# Tuning a minibinder against a Paenibacillus sporulation protein

The surface this binder covers is a patch of strands and neighbouring loops on a sporulation protein from Paenibacillus psychroresistens, possibly a single domain of it. The patch is greasy in the middle, with polar and charged groups around the rim.

Target sequence: MNVQQTVVPTLLPSISPSPTLTPSPAPDTSKVVMENEAFRIFEPAPNAEVGTTFTVKGQARVFEAAFSYSFEDGHKVLSEGNVKAAAGAPEWADFEYTVTYEKPSNPVGALIIFEKSAKDGASTNQLMIPLKFNPDIIEPLQ

Starting binder, 63 residues: QEIYEEIVELPKNVSYDYDDIYEYFYEKIKKKFDLYFKKFNLSLLVRKLPGGRVMLLYLIEEQ

A model of the two together, with the target as the first chain:
Amino acid sequence: MNVQQTVVPTLLPSISPSPTLTPSPAPDTSKVVMENEAFRIFEPAPNAEVGTTFTVKGQARVFEAAFSYSFEDGHKVLSEGNVKAAAGAPEWADFEYTVTYEKPSNPVGALIIFEKSAKDGASTNQLMIPLKFNPDIIEPLQ
Amino acid sequence: QEIYEEIVELPKNVSYDYDDIYEYFYEKIKKKFDLYFKKFNLSLLVRKLPGGRVMLLYLIEEQ
């Protein structure tokens, strides 16, 4: 009988780091251009020039995943609305939406992002991003 | 090419009317930068804040 079958068991060390003792990975904030307690903004960056349509991207940690924005040129509200993030507080959750506007009257604008208080509707956790307009779309003065 | 951002107290002699606030700070900022530039454009955004404060966003573009 010359048949020999050898099975060598492979011993792998089972290393399973416990999540209770391992530091949690840091959030990916390498692309954050502005933040506060409720918002992390990825785009647009402060001082960016924005076209008549631009994307606002970031993360929010807000009640019921709901927040608001107002885009203003100092004379009027160019655009405003309500946005839903992917999930509500206490989670940080992604959001992405588009702002479309017309006929700014100033080369400088402000994108304002905020929560509305459930109690009285007041703005809370407000974050303001200064932005520039393309000169070609600005309403000329007479 | 960067937008300057300042929060300031509104002087007592300036009314809380947007146009009066805008004119006051436009002239103040313009005089400040007249010391450094012969020709420039000033673009100013004024936003009223709670407590009699004012947000100033402005851009200086040398000609």
């Amino acid at each position: 009988m010359n048949v020999q079958q050898t099975v060598v068991p492979t011993l792998l060390p089972s290393i399973s780091p416990s999540p209770t003792l391992t530091p949690s990975p840091a959030p990916d904030t390498s692309k954050v251009v502005m933040e506060n307690e409720a918002f992390r903004i990825f785009e647009p960056a402060p001082n960016a020039e924005v076209g008549t349509t631009f994307t606002v991207k970031g993360q929010a940690r807000v009640f019921e995943a709901a927040f608001s924005y107002s885009f203003e040129d100092g004379h009027k509200v160019l655009s405003e609305g309500n946005v839903k993030a992917a999930a509500g507080a206490p989670e940080w959750a992604d959001f992405e939406y588009t702002v479309t506007y017309e006929k700014p009257s100033n080369p400088v604008g402000a994108l304002i992002i905020f929560e509305k208080s459930a109690k009285d509707g007041a703005s809370t956790n407000q974050l303001m991003i200064p932005l520039k307009f393309n000169p070609d779309i600005i309403e000329p003065l007479q | 090419q960067e937008i300057y951002e300042e929060i300031v107290e509104l002087p007592k002699n300036v009314s809380y009317d947007y146009d009066d606030i805008y004119e006051y700070f436009y002239e103040k900022i313009k005089k400040k930068f007249d010391l450094y530039f012969k020709k420039f454009n000033l673009s100013l955004l004024v936003r009223k804040l709670p407590g009699g404060r004012v947000m100033l966003l402005y851009l200086i573009e040398e000609q």

The target's V108, A110, I112, M128 and P130 make up the hydrophobic middle, bordered by N47, E72, D73, G74, N106 and K132. The binder meets them mainly with its N-terminal loop and its second and third strands.

Every structure and outcome here is a computer prediction of binding, not a measurement. Each variant is built on the current lead, the best design so far, and compared with it. Mutations are always in the binder.

## I to L at position 3, L to V at position 44

The predicted effect of these two swaps is strongly negative. In the starting binder, I3 lies against the target's N47, V108, P130, L131 and K132, while the backbone of L44, in strand 2, hydrogen bonds to the target's N106. The variant has no reliable bound arrangement. Both mutations keep a greasy side chain but move its branch point, so shape may matter, though either could be responsible.

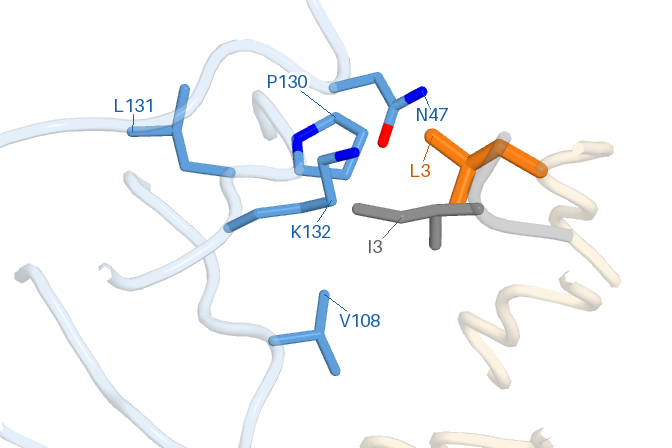
I to L at position 3 near target N47, V108, P130, L131 and K132, with the old side chain gray, the new one orange and target residues blue. Here and below, any dashes link polar atoms that lie close in one sampled model; the text counts only contacts that most of the models share.

## Y to H at position 18

This helix mutation has a positive predicted effect and becomes the current lead. Y18 hydrogen bonds to the backbone of the target's G74, whereas H18 only grazes that residue here. A smaller polar ring may sit more comfortably beside the target loop, but the contacts do not explain the gain.

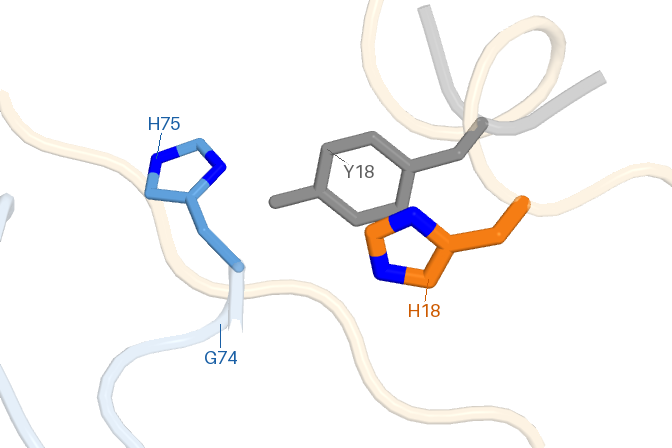
Y to H at position 18, beside target G74 and H75.

## E to M at position 5, E to R at position 23

Together these have a positive predicted effect, and both are carried forward. E5, in strand 1, hardly reaches the target's M128 and P130, but M5 settles against P130. Replacing a charge with a flexible, greasy chain plausibly suits this hydrophobic spot. Nearby, binder L57 trades target M128 for A110. Helix position 23 makes no lasting contact either way, although its share of the gain is untested.

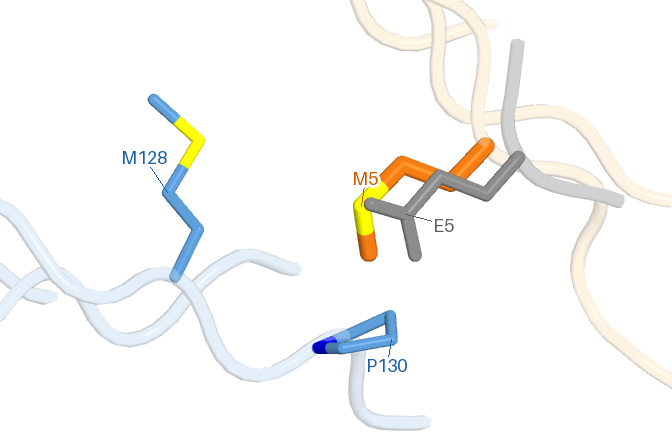
E to M at position 5, near target M128 and P130.

## E to Y at position 2, I to V at position 3

For this pair in the N-terminal loop, the predicted effect is large and negative. Y2 touches the target's N47, as E2 does. V3 keeps the backbone hydrogen bond to N47 and now leans on that residue, but loses target L131, while binder L57 leaves target V108. Valine, one carbon shorter, may underfill the site, but the tyrosine could also contribute.

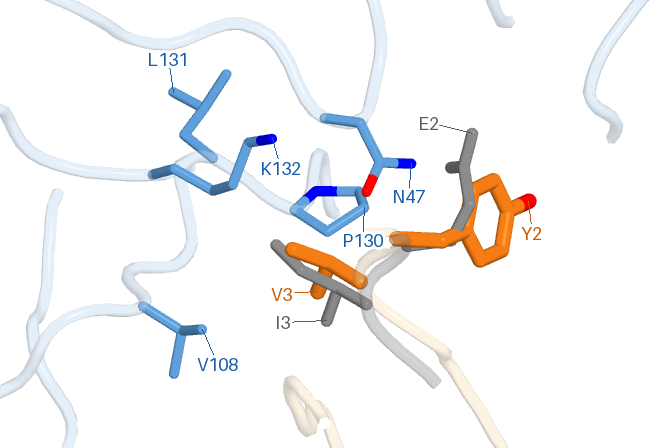
E to Y at position 2 and I to V at position 3, with target N47, V108, P130, L131 and K132.

## Q to G at position 1, M to A at position 55

Here the predicted effect is positive, and the current lead takes on both mutations. G1 keeps the hydrogen bond to the target's K132, which runs through the backbone and needs no side chain. In strand 3, A55 still touches the target's M128. Binder L57 regains M128, while L59 loses its hold on target V108. Alanine may leave M128 more room, but the two mutations cannot be credited separately.

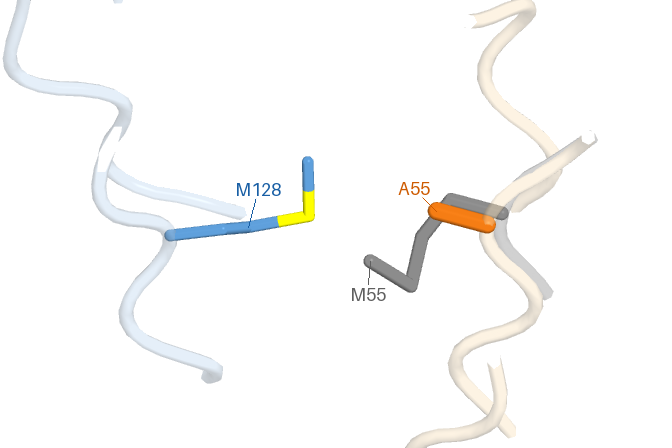
M to A at position 55, next to target M128.

## K to N at position 39, L to I at position 57

The predicted effect turns out negative. Loop position 39 stays clear of the target. In strand 3, I57 keeps leucine's contacts with target A110, M128 and P130 and adds V108. However, the hydrogen bonds from binder G1 to target K132 and from I3 to N47 disappear. So does one from H18 to target G74, which the current lead makes. The binder may be sitting slightly differently.

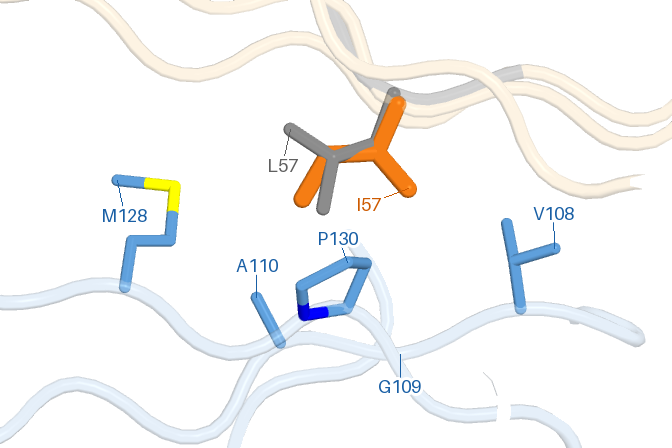
L to I at position 57, among target V108, G109, A110, M128 and P130.

## L to K at position 45

On its own, this mutation has a strongly negative predicted effect. L45, in strand 2, nestles among the target's D73, G74, V108, G109 and A110. With lysine, no convincing complex is predicted. The acidic D73 might seem a good partner, but the site is largely nonpolar, and burying a charge there is probably costly.

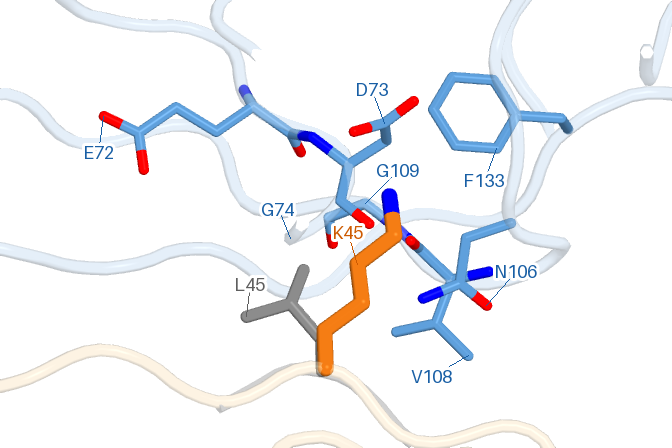
L to K at position 45, overlaid on the current lead's pose, with target E72, D73, G74, N106, V108, G109 and F133.

## S to D at position 43, R to Y at position 47

These strand 2 mutations produce a large negative predicted effect. In the current lead, S43 rests on the target's P107. Binder R47 forms a salt bridge with target E72, hydrogen bonds to Q126 and lies along I112 and M128. The variant's placement is uncertain. Tyrosine cannot supply the salt bridge and aspartate puts a charge beside proline, so either could hurt.

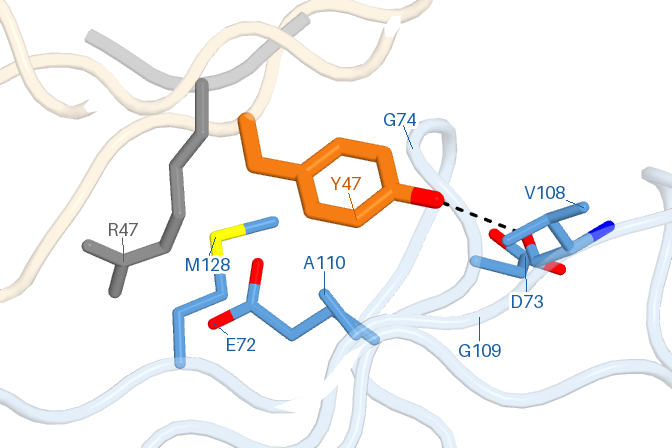
R to Y at position 47, with target E72, D73, G74, V108, G109, A110 and M128.

## E to Q at position 9

The predicted effect is neutral, so E9 stays. Neither side chain at this strand 1 position makes lasting contact with the target, which probably explains why removing the charge matters so little.

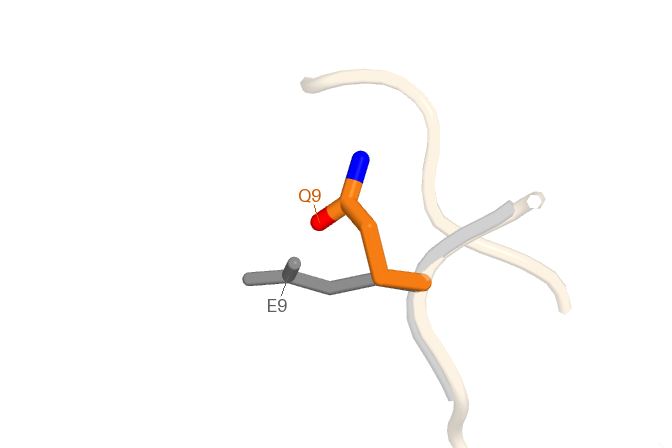
E to Q at position 9, with no target residue close enough to draw.

## L to F at position 57

Phenylalanine has essentially no predicted effect, and the current lead keeps leucine. F57 covers the same target residues, A110, M128 and P130, while binder L49 picks up target M128 and L59 picks up V108. The site seems to have room for a ring without rewarding it.

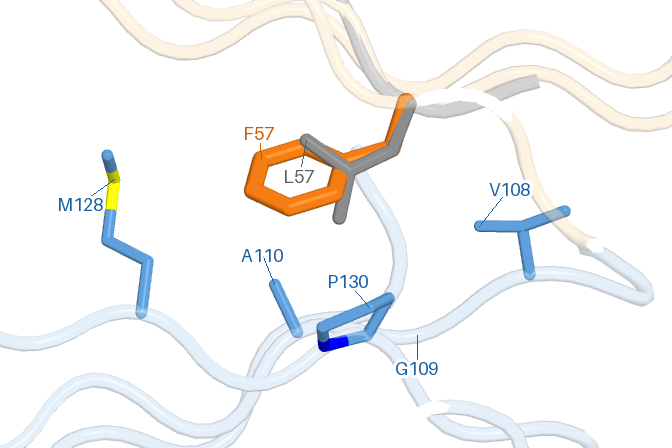
L to F at position 57, among target V108, G109, A110, M128 and P130.

## L to I at position 57

Tested alone, isoleucine has a negative predicted effect. It again adds target V108, and again the backbone hydrogen bonds from binder G1 and I3 to target K132 and N47 go missing. The mutation at position 39 is therefore not needed for a loss. Isoleucine branches right next to the backbone, unlike leucine and phenylalanine, and that shape may fit less well here.

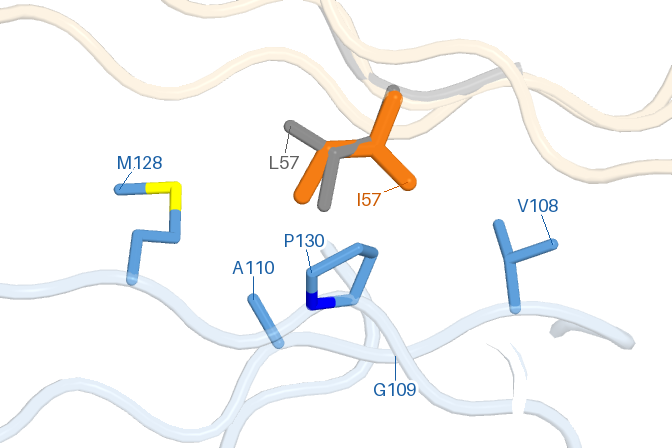
L to I at position 57, with target V108, G109, A110, M128 and P130.

## L to K at position 35, L to I at position 57

This combination also has a negative predicted effect. Helix position 35 makes no sustained target contact with either side chain. I57 holds target M128 and P130 but loses A110. The N-terminal hydrogen bonds survive this time, so their loss cannot be the whole explanation for isoleucine's cost.

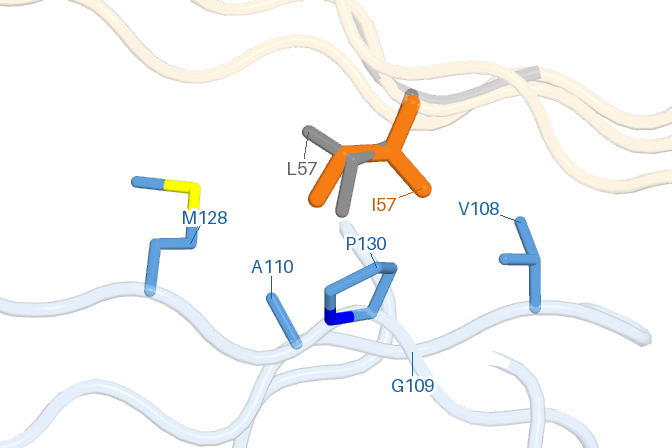
L to I at position 57, shown with target V108, G109, A110, M128 and P130.

## I to V at position 3, L to I at position 57

With both mutations, the predicted effect is negative. V3 still touches target N47, V108 and K132, but loses P130, L131 and the hydrogen bond to N47. I57 adds target V108, and binder H18 loses its bond to target G74. Since I57 alone gives a similar outcome, this says little about valine.

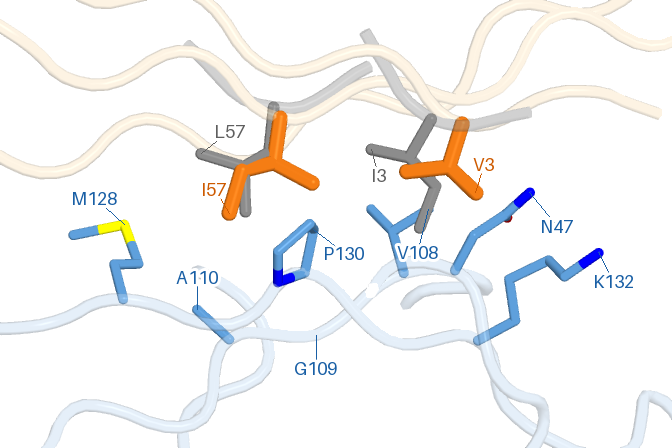
I to V at position 3 and L to I at position 57, with target N47, V108, G109, A110, M128, P130 and K132.

## G to F at position 1, L to F at position 59

Adding these two rings has a sharply negative predicted effect. In the current lead, G1 bonds to the target's K132, and L59, in strand 3, just brushes target V108 and K132. The variant finds no dependable binding position. Both residues lie near K132, so one or both rings may crowd that edge.

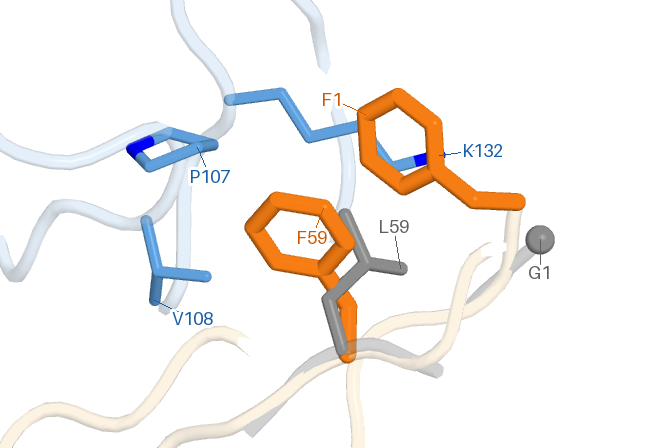
G to F at position 1 and L to F at position 59, overlaid on the current lead's pose, with target P107, V108 and K132.

## L to R at position 44, L to Y at position 45

The predicted effect is strongly negative, and the complex becomes too uncertain to read contacts from. These strand 2 leucines supply the backbone bond to target N106 and the snug fit around target G74 and G109. Tyrosine may be too bulky and polar for position 45, consistent with the lysine result, though arginine's part is unresolved.

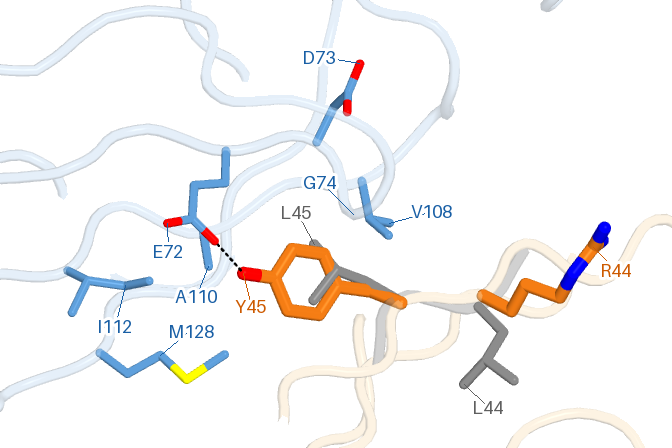
L to R at position 44 and L to Y at position 45, with target E72, D73, G74, V108, A110, I112 and M128.

## I to V at position 3, A to Q at position 55

A large negative predicted effect follows from this pair. V3 keeps its hydrogen bond to target N47 but again loses L131. Q55 touches target M128, as alanine does. A polar amide may suit that greasy neighbour poorly, but these modest contact changes do not account for the size of the drop.

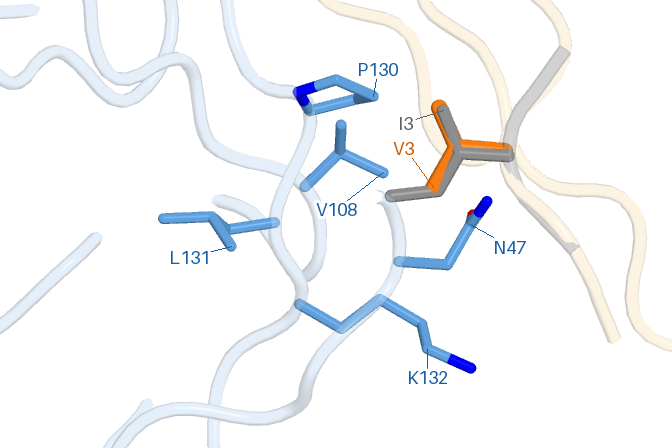
I to V at position 3, with target N47, V108, P130, L131 and K132.

## E to W at position 2, L to E at position 59

The pair's predicted effect is strongly negative. In the current lead, E2 only skims target N47 and K132, and L59 skims V108 and K132. The variant yields no trustworthy bound structure. Tryptophan's bulk or a charge beside the target's V108 could be the cause, so even lightly touching positions may be constrained.

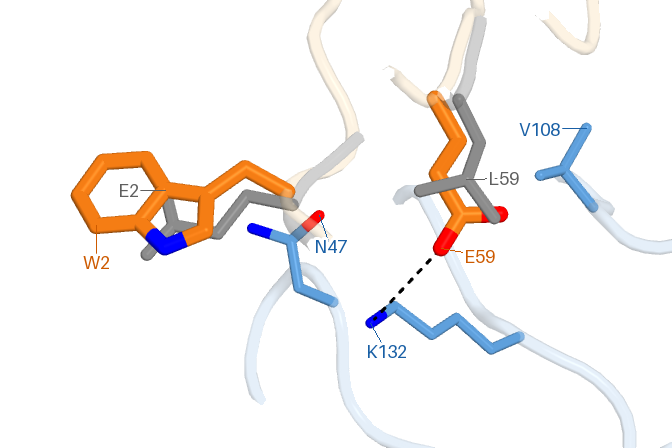
E to W at position 2 and L to E at position 59, with target N47, V108 and K132.

## I to L at position 3, M to L at position 5

For these two leucines, the predicted effect is large and negative. L3 still reaches target V108, P130 and K132 and touches N47, but loses L131 and the hydrogen bond to N47. L5 keeps target M128 but gives up methionine's contact with P130. Both remain hydrophobic, which suggests that shape matters along this stretch.

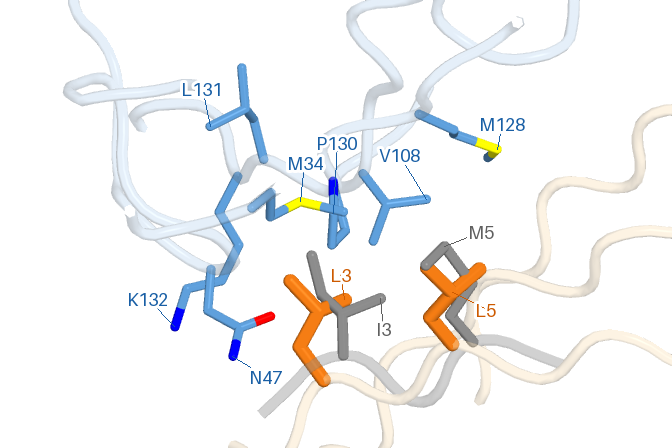
I to L at position 3 and M to L at position 5, with target M34, N47, V108, M128, P130, L131 and K132.

## What this target wants

The best design carries five mutations: Q to G at position 1, E to M at position 5, Y to H at position 18, E to R at position 23 and M to A at position 55. Its predicted binding is far better than the starting binder's, and its interface is modelled with confidence.

Final sequence: GEIYMEIVELPKNVSYDHDDIYRYFYEKIKKKFDLYFKKFNLSLLVRKLPGGRVALLYLIEEQ

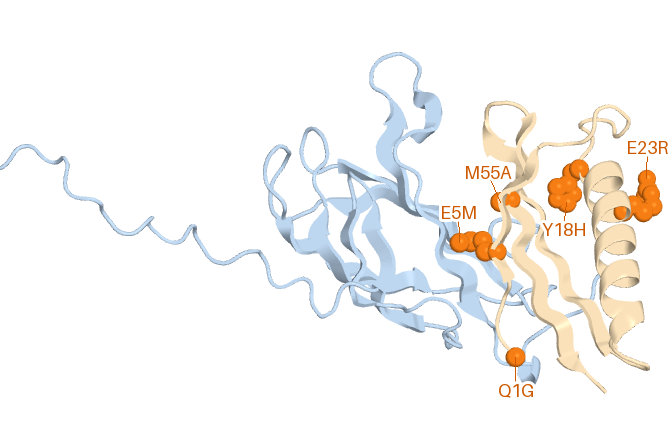
The final complex, with the target pale blue, the binder pale orange and side chains that differ from the start as orange spheres.

The predictions favor well-fitted hydrophobic side chains over the target's greasy middle. That means leucine at binder position 45, leucine or phenylalanine at 57, and probably isoleucine at 3 and methionine at 5. Every variant that replaces I3 fares worse, though each carries a second mutation.

Around the rim, they favor histidine at 18 beside target G74, and keeping binder R47 paired with target E72. Backbone hydrogen bonds link binder positions 1, 3 and 44 to target K132, N47 and N106. Small residues work at 1 and 55, at least together.

The clearest things to avoid are lysine at 45 and isoleucine at 57. Paired mutations also argue for caution with large rings at 1, 2, 45, 47 and 59, and with new charges at 43, 44 and 59. Against this target, added contacts alone do not ensure better predicted binding.